A binder for this site on a bacterial type II toxin-antitoxin system RelE/ParE family toxin faces a mixed chemical problem. The surface combines helices, strand and loop, with nonpolar side chains lying among charged ones and backbone groups. Covering any of them displaces water, and the binder must offer suitable partners in return.

The target sequence: MQQRPQHLDLAMTYSAYREIEMVPQDAVEHVSQAILALADDPCPEGAVMLEDARGCYYLAVDGWYILYHLSEGMDSLTILGVLDGPEHTVH

The starting binder, a nanobody (VHH): EVQLVESGGGLVQPGRSLTLSCAASGFTKSPFNMGWYRQAPGKQRELVAAILEGMPVYADSVKGRFTISRDNAKNSIYLQMNSLRPEDTALYYCAANVLEEPYTYWGQGTQVTVSS

Structure prediction before any mutation:
């Protein structure tokens, strides 16, 4: 059997799973594609490391923020949340 | 034991069509994601198409030509590949992910070769 392609194991929390359901139709394909692409490239241009959470990053896509954790060995990636950008600013 | 078994690969001429199938067995929870990745010799693996919680997602290079579908009764996904090009030549892998599990399940791959 051919060796597995280089691909981080992808996990998703139940809360992130539920949050994807709330992404509007005009953005959901692009957000979903970006989520799946993180398993092949976990630090794409535009990814921002969170200062107060070791190994956590966010990536903005169409005004939505994909929050994820990259393991210390860089062998697994967990989607922690999919959040509407403006609504994460305290009002 | 979780298994993903691809089938339907082969040698086809440019402009023709091919349907890939992936039969899934052994999952205790339905995967939130099932899809197709491909890897050509000397290139990195890339996403082709996936169904993320029922929503189809496509790489830009295949939009309008490829269609992914899922048959829950057969626990299978399919990739209809139309208007095939030599650039679609690759080993095609089925993959799946289950909620709260940090592991991607992979099939063995099925070869698609598009050549005159």
């Amino acid at each position: 059997m051919q060796q597995r392609p280089q691909h981080l194991d992808l996990a998703m929390t139940y809360s992130a799973y539920r949050e994807i359901e709330m992404v509007p139709q005009d953005a959901v394909e692009h957000v979903s594609q970006a989520i799946l692409a993180l398993a092949d490239d976990p630090c794409p241009e535009g990814a921002v490391m969170l200062e107060d959470a070791r190994g956590c990053y966010y990536l903005a896509v169409d005004g939505w923020y994909i929050l994820y954790h990259l393991s210390e060995g860089m062998d697994s990636l967990t989607i922690l949340g999919v959040l509407d950008g403006p609504e994460h600013t305290v009002h | 034991e979780v298994q993903l078994v691809e089938s339907g690969g082969g040698l086809v001429q440019p402009g023709r069509s091919l349907t890939l199938s992936c039969a899934a067995s052994g999952f205790t929870k339905s995967p939130f994601n099932m899809g197709w990745y491909r890897q050509a010799p000397g290139k990195q693996r890339e996403l082709v198409a996936a169904i993320l919680e029922g929503m189809p997602v496509y790489a830009d290079s295949v939009k309008g030509r490829f269609t992914i579908s899922r048959d829950n009764a057969k626990n299978s996904i399919y990739l209809q590949m139309n208007s095939l090009r030599p650039e679609d030549t690759a080993l095609y892998y089925c993959a799946a992910n289950v909620l709260e599990e940090p592991y991607t399940y992979w099939g063995q791959g099925t070869q698609v070769t598009v050549s005159s």

Residues are numbered sequentially along each chain, not by an antibody scheme, and CDR1 to CDR3 are the nanobody's variable loops. Every structure and every effect on binding described here is computed by a predictive model, not measured. Each candidate makes one substitution in the best design so far and is compared with it.

Problem: Binder Y58, in CDR2, hydrogen bonds through its backbone to target Q33. What follows from Y to Q at position 58?

Solution: The modelled interface deteriorates sharply, and Y58 stays. No reliable pose emerges for the candidate. Glutamine has the same backbone groups as tyrosine, so the original contact does not explain the loss.

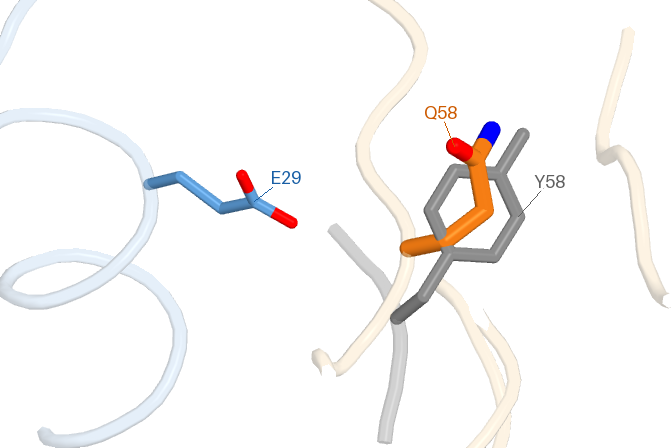
Y to Q at position 58, laid onto the earlier pose, with the old side chain in gray, the new one in orange and target E29 in blue. These views use one predicted model apiece and draw its polar contacts as dashes; only those that persist from model to model count as bonds in the text.

Problem: Binder M55, in CDR2, rests against the helical target residues V28 and E29. How does M to Y at position 55 fare?

Solution: It brings a large predicted loss and is dropped. The model cannot place this binder with confidence. A rigid aromatic ring may be too bulky where flexible methionine can adjust to the helix.

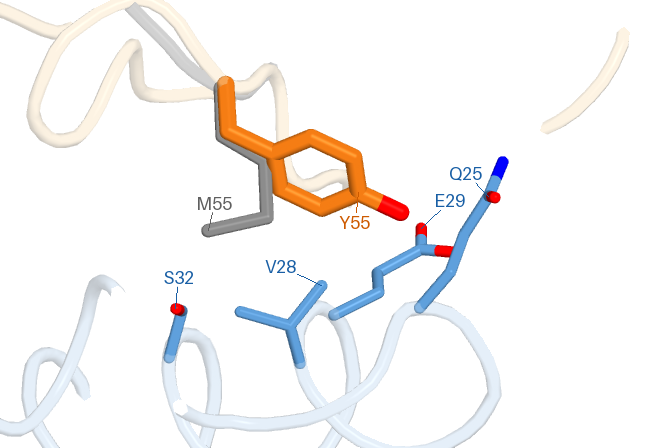
M to Y at position 55, overlaid on the earlier pose beside target Q25, V28, E29 and S32.

Problem: Binder E100, in CDR3, pairs backbone to backbone with target M12, touches T13 and hydrogen bonds to the backbone of Y14. What does E to L at position 100 do?

Solution: The candidate scores far below the best design so far, so E100 remains. Its binding geometry is uncertain. Leucine's side chain cannot accept a hydrogen bond, which probably leaves the backbone of target Y14 without a partner.

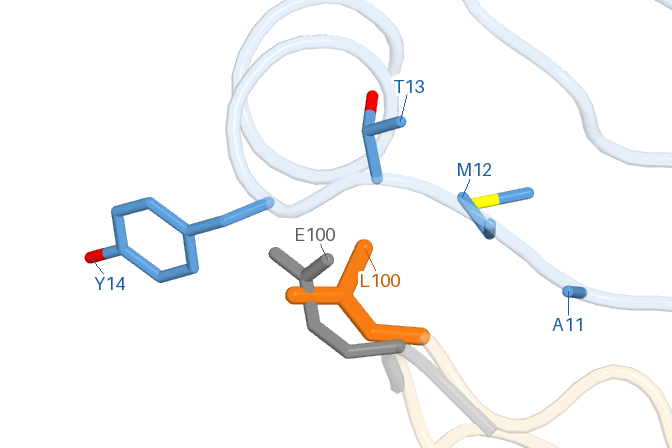
E to L at position 100, set on the earlier pose with target A11, M12, T13 and Y14.

Problem: Binder M55 still lies against target V28 and E29. What about M to T at position 55?

Solution: Predicted affinity increases, and T55 is carried forward. Threonine keeps the contact with target E29 but not V28, while binder N97 stops packing against target L10. The contacts alone do not explain the gain, though a smaller, polar side chain may suit the surroundings of a glutamate.

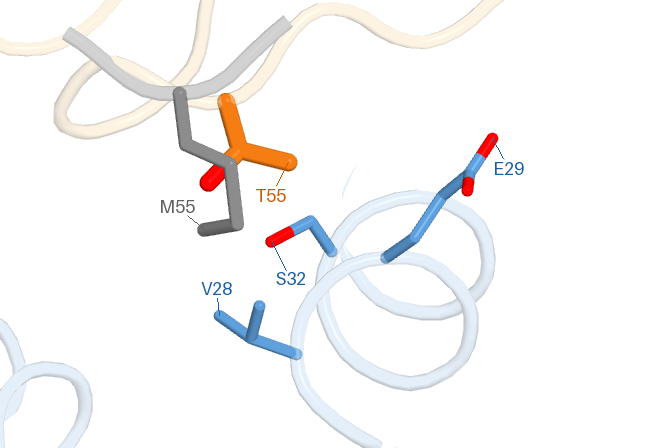
M to T at position 55, with target V28, E29 and S32.

Problem: Binder N33, in CDR1, only grazes target L36. What is the effect of N to I at position 33?

Solution: It is predicted to be very damaging and is not kept. Isoleucine does pack against target L36, but binder F32, L52 and E53 lose their contacts with target L10, L36 and I20, respectively. The branched side chain may wedge the surfaces apart, making a local contact at its neighbours' expense.

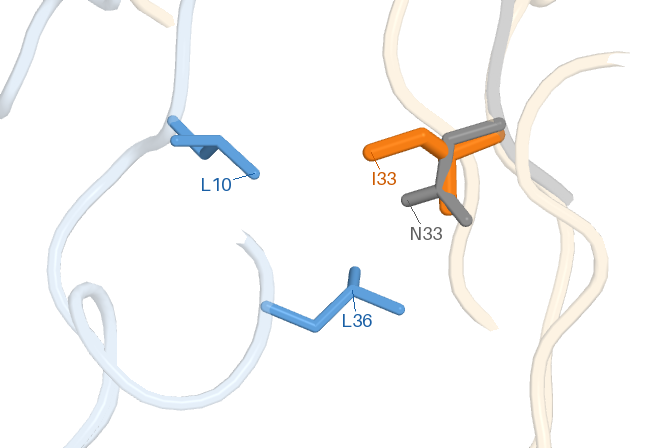
N to I at position 33, with target L10 and L36.

Problem: Binder L99, in CDR3, sits among target M12, Y14 and Y17. How does the interface respond to L to Q at position 99?

Solution: Predicted affinity decreases steeply, and L99 is retained. The model finds no convincing arrangement for the pair. Methionine and tyrosine rings form a largely nonpolar patch, where an amide would probably shed water without adequate compensation.

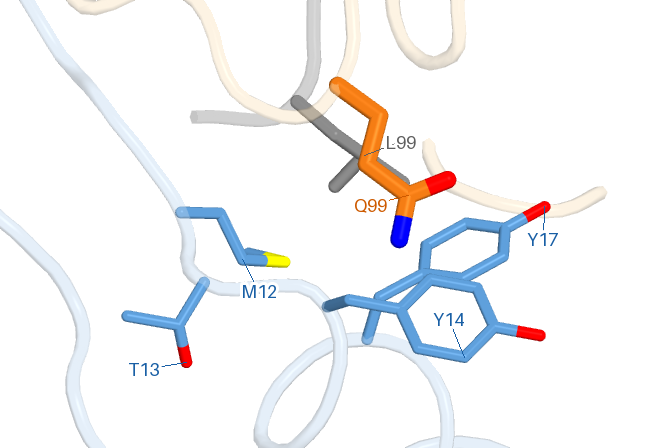
L to Q at position 99, superimposed on the earlier pose with target M12, T13, Y14 and Y17.

Problem: Binder E100 lies along target M12, T13 and Y14, bonding to that stretch of backbone. What happens with E to F at position 100?

Solution: The modelled interface deteriorates greatly, and the candidate is set aside. It has no dependable pose. Like leucine, phenylalanine lacks a side-chain hydrogen bond acceptor, which supports the inference that nonpolar bulk cannot replace glutamate's polar contact.

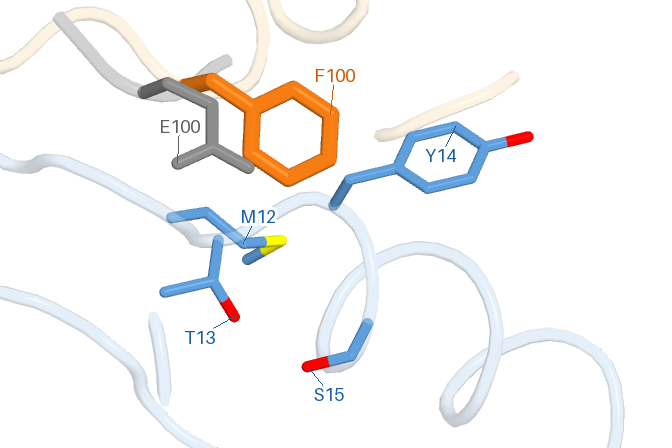
E to F at position 100, placed on the earlier pose with target M12, T13, Y14 and S15.

Problem: Binder T104, in CDR3, uses its backbone to hydrogen bond with target D9. Where does T to H at position 104 rank?

Solution: It scores far below the best design so far, leaving T104 in place. The new contacts cannot be assigned reliably. In the starting design, threonine's side chain also bonds to the backbone of target L10, suggesting an approach to the strand too close for a histidine ring.

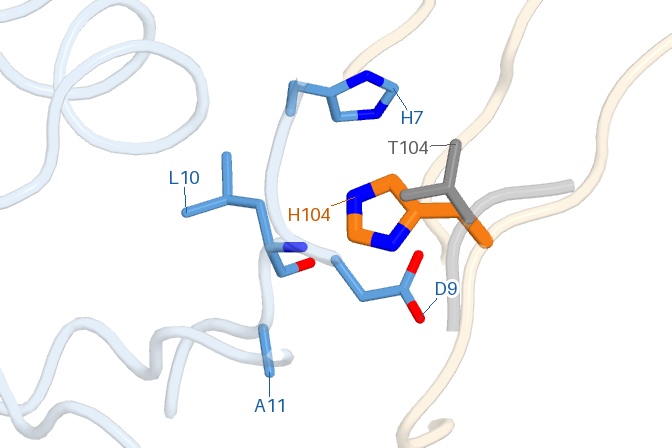
T to H at position 104, laid onto the earlier pose with target H7, D9, L10 and A11.

Problem: Binder E101, in CDR3, makes only glancing contact with target L10 and A11. What comes of E to Y at position 101?

Solution: The result is a large predicted loss, so E101 stays. The binder's placement becomes uncertain. Such faint original contacts do not account for this, although an effect on the shape of CDR3 is possible.

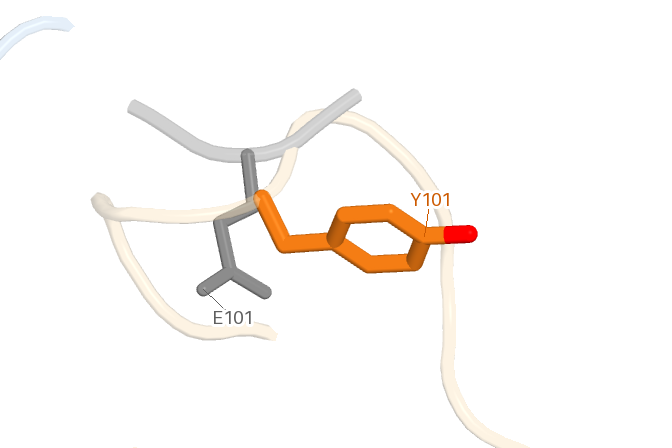
E to Y at position 101, overlaid on the earlier pose, with no target residue near enough to draw.

Problem: Binder Y103, in CDR3, just brushes target D9. How does Y to K at position 103 compare?

Solution: The modelled interface improves, and K103 joins T55. Lysine only skims target D9 and L10. Elsewhere, binder N97 regains its packing against target L10, while binder L52 and L99 lose contact with target S32 and Y14, respectively. Attraction to D9 is conceivable, but no salt bridge appears and the cause remains unclear.

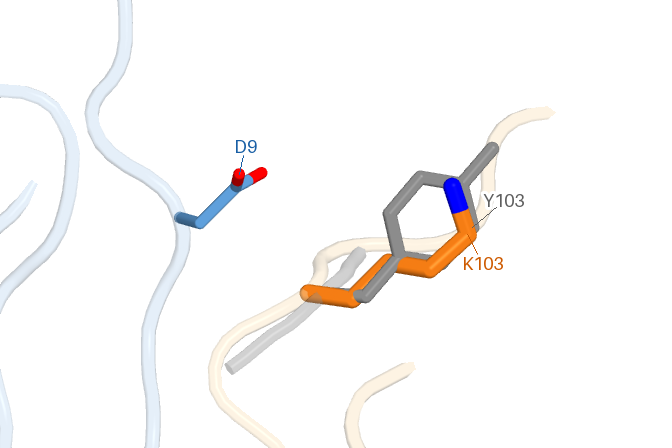
Y to K at position 103, with target D9.

Problem: Binder L52, in CDR2, presses against the helical target residues I35 and L36. What results from L to I at position 52?

Solution: Predicted affinity decreases markedly, and L52 is kept. No trustworthy pose is available. Because these side chains are similarly nonpolar isomers, shape is the likely cause: isoleucine branches nearer the backbone and may fit poorly against the helix.

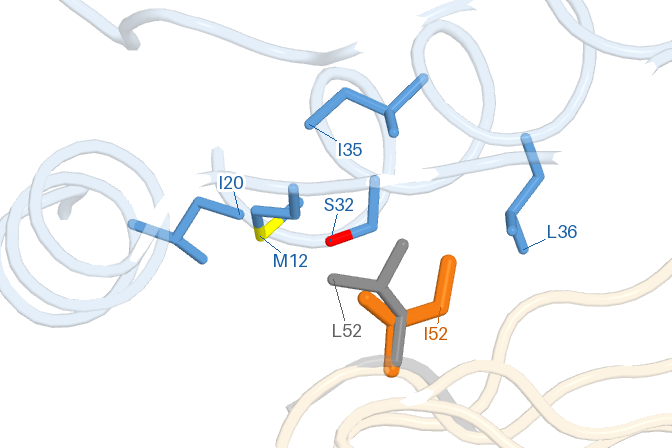
L to I at position 52, set on the earlier pose with target M12, I20, S32, I35 and L36.

Problem: Binder E53, in CDR2, touches target Y17 and the similarly charged E21. What does E to V at position 53 bring?

Solution: It brings a large predicted gain, and V53 is carried forward with T55 and K103. Valine nestles against target M12, Y17 and I20, while binder F32 gains contact with target A11 and binder L52 regains target S32. The substitution probably both relieves charge repulsion and covers a nonpolar patch, although this candidate cannot separate the two effects.

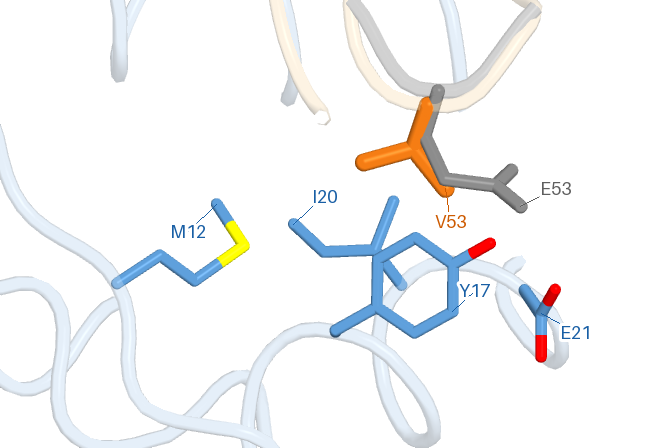
E to V at position 53, with target M12, Y17, I20 and E21.

Problem: Binder K103 lies at the fringe of target D9 and L10. What follows from K to I at position 103?

Solution: The candidate scores about level with the best design so far, so K103 stays. Isoleucine is just as peripheral, and binder T104 shifts its packing from target H7 to D9. Positive charge therefore seems unnecessary here, and the earlier gain may owe more to removing tyrosine.

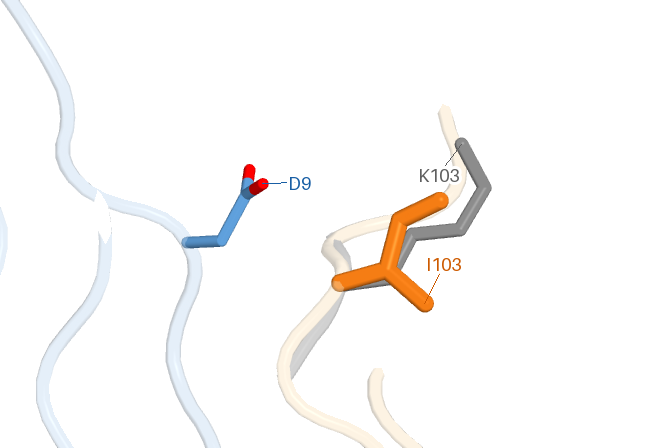
K to I at position 103, with target D9.

Problem: Binder T55 now contacts target V28 and S32. How does T to Q at position 55 fare?

Solution: It is predicted to be tolerated, with no clear advantage, and T55 remains. Glutamine keeps those contacts and reaches target E29 as well. Since it is roughly as long as methionine, this position may favor a polar, nonaromatic side chain more than a short one.

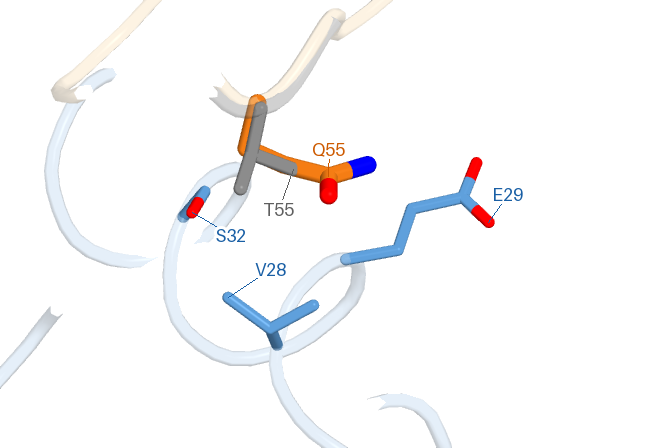
T to Q at position 55, with target V28, E29 and S32.

Problem: Binder L99 now leans on target M12 and Y17. What is the effect of L to I at position 99?

Solution: Predicted affinity is essentially unchanged, and L99 is retained. Isoleucine touches target M12, T13, Y14 and Y17, while binder T55 and E100 add packing against target E29 and Y14, respectively. More contacts need not mean a better prediction. Taken with the glutamine candidate at this position, the result suggests that nonpolar character matters more here than branching.

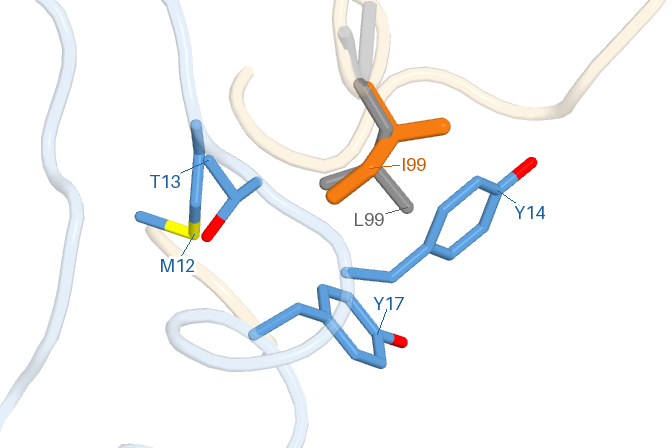
L to I at position 99, with target M12, T13, Y14 and Y17.

Problem: Binder Y58 now scarcely reaches target Q33. What happens with Y to S at position 58?

Solution: The modelled interface holds about steady, and Y58 stays. Serine also has only marginal contact with target Q33, while binder T55 gains target E29 and binder V57 loses target L36. The ring appears dispensable in this design. The earlier loss with glutamine could reflect that particular residue or the different starting sequence, and the contacts do not settle which.

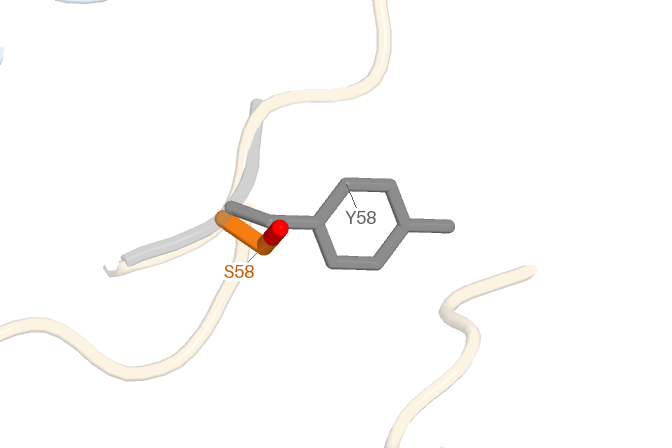
Y to S at position 58, with no target residue close enough to show.

The best design overall combines E to V at position 53, M to T at position 55 and Y to K at position 103. It scores far above the start, and its interface is predicted with confidence.

Its sequence: EVQLVESGGGLVQPGRSLTLSCAASGFTKSPFNMGWYRQAPGKQRELVAAILVGTPVYADSVKGRFTISRDNAKNSIYLQMNSLRPEDTALYYCAANVLEEPKTYWGQGTQVTVSS

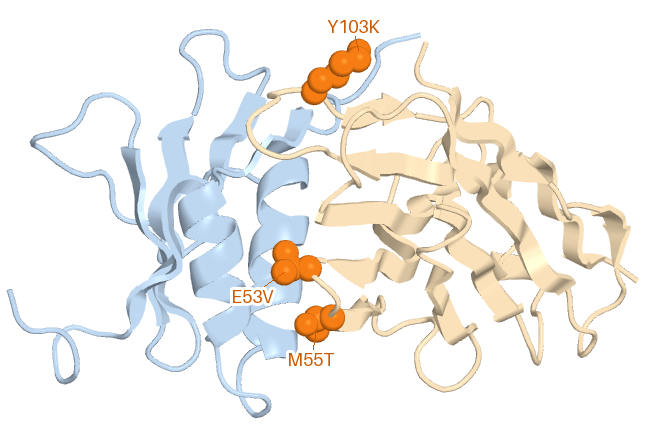
The whole final complex, with the target in pale blue, the binder in pale orange and the side chains that differ from the start as orange spheres.

The predictions favor a binder that covers the target's nonpolar patch around M12 and Y17 with nonpolar side chains: F32, valine at position 53, and leucine or isoleucine at 99. Against the target helix bearing S32, I35 and L36, they favor leucine at binder position 52, with threonine or glutamine nearby at 55. Along target D9 to Y14, they favor hydrogen bonding to the backbone, supplied by binder N97, E100 and T104. Binder L47 and V57 also cover target L36, and binder Y37 and W106 meet target H7, but these binder residues, like F32 and N97, are untested by substitution. There is some freedom at the binder's periphery, where lysine or isoleucine serves at 103 and tyrosine or serine at 58.

The predictions disfavor a negative charge at binder position 53 beside target E21, a polar amide at 99, nonpolar replacements at 100, and rings at 55, 101, 103 or 104. They also argue against isoleucine at 33 or 52 and, at least in the starting design, glutamine at 58. Overall, they favor closely fitting nonpolar side chains over the target's nonpolar surface and polar partners for its exposed backbone.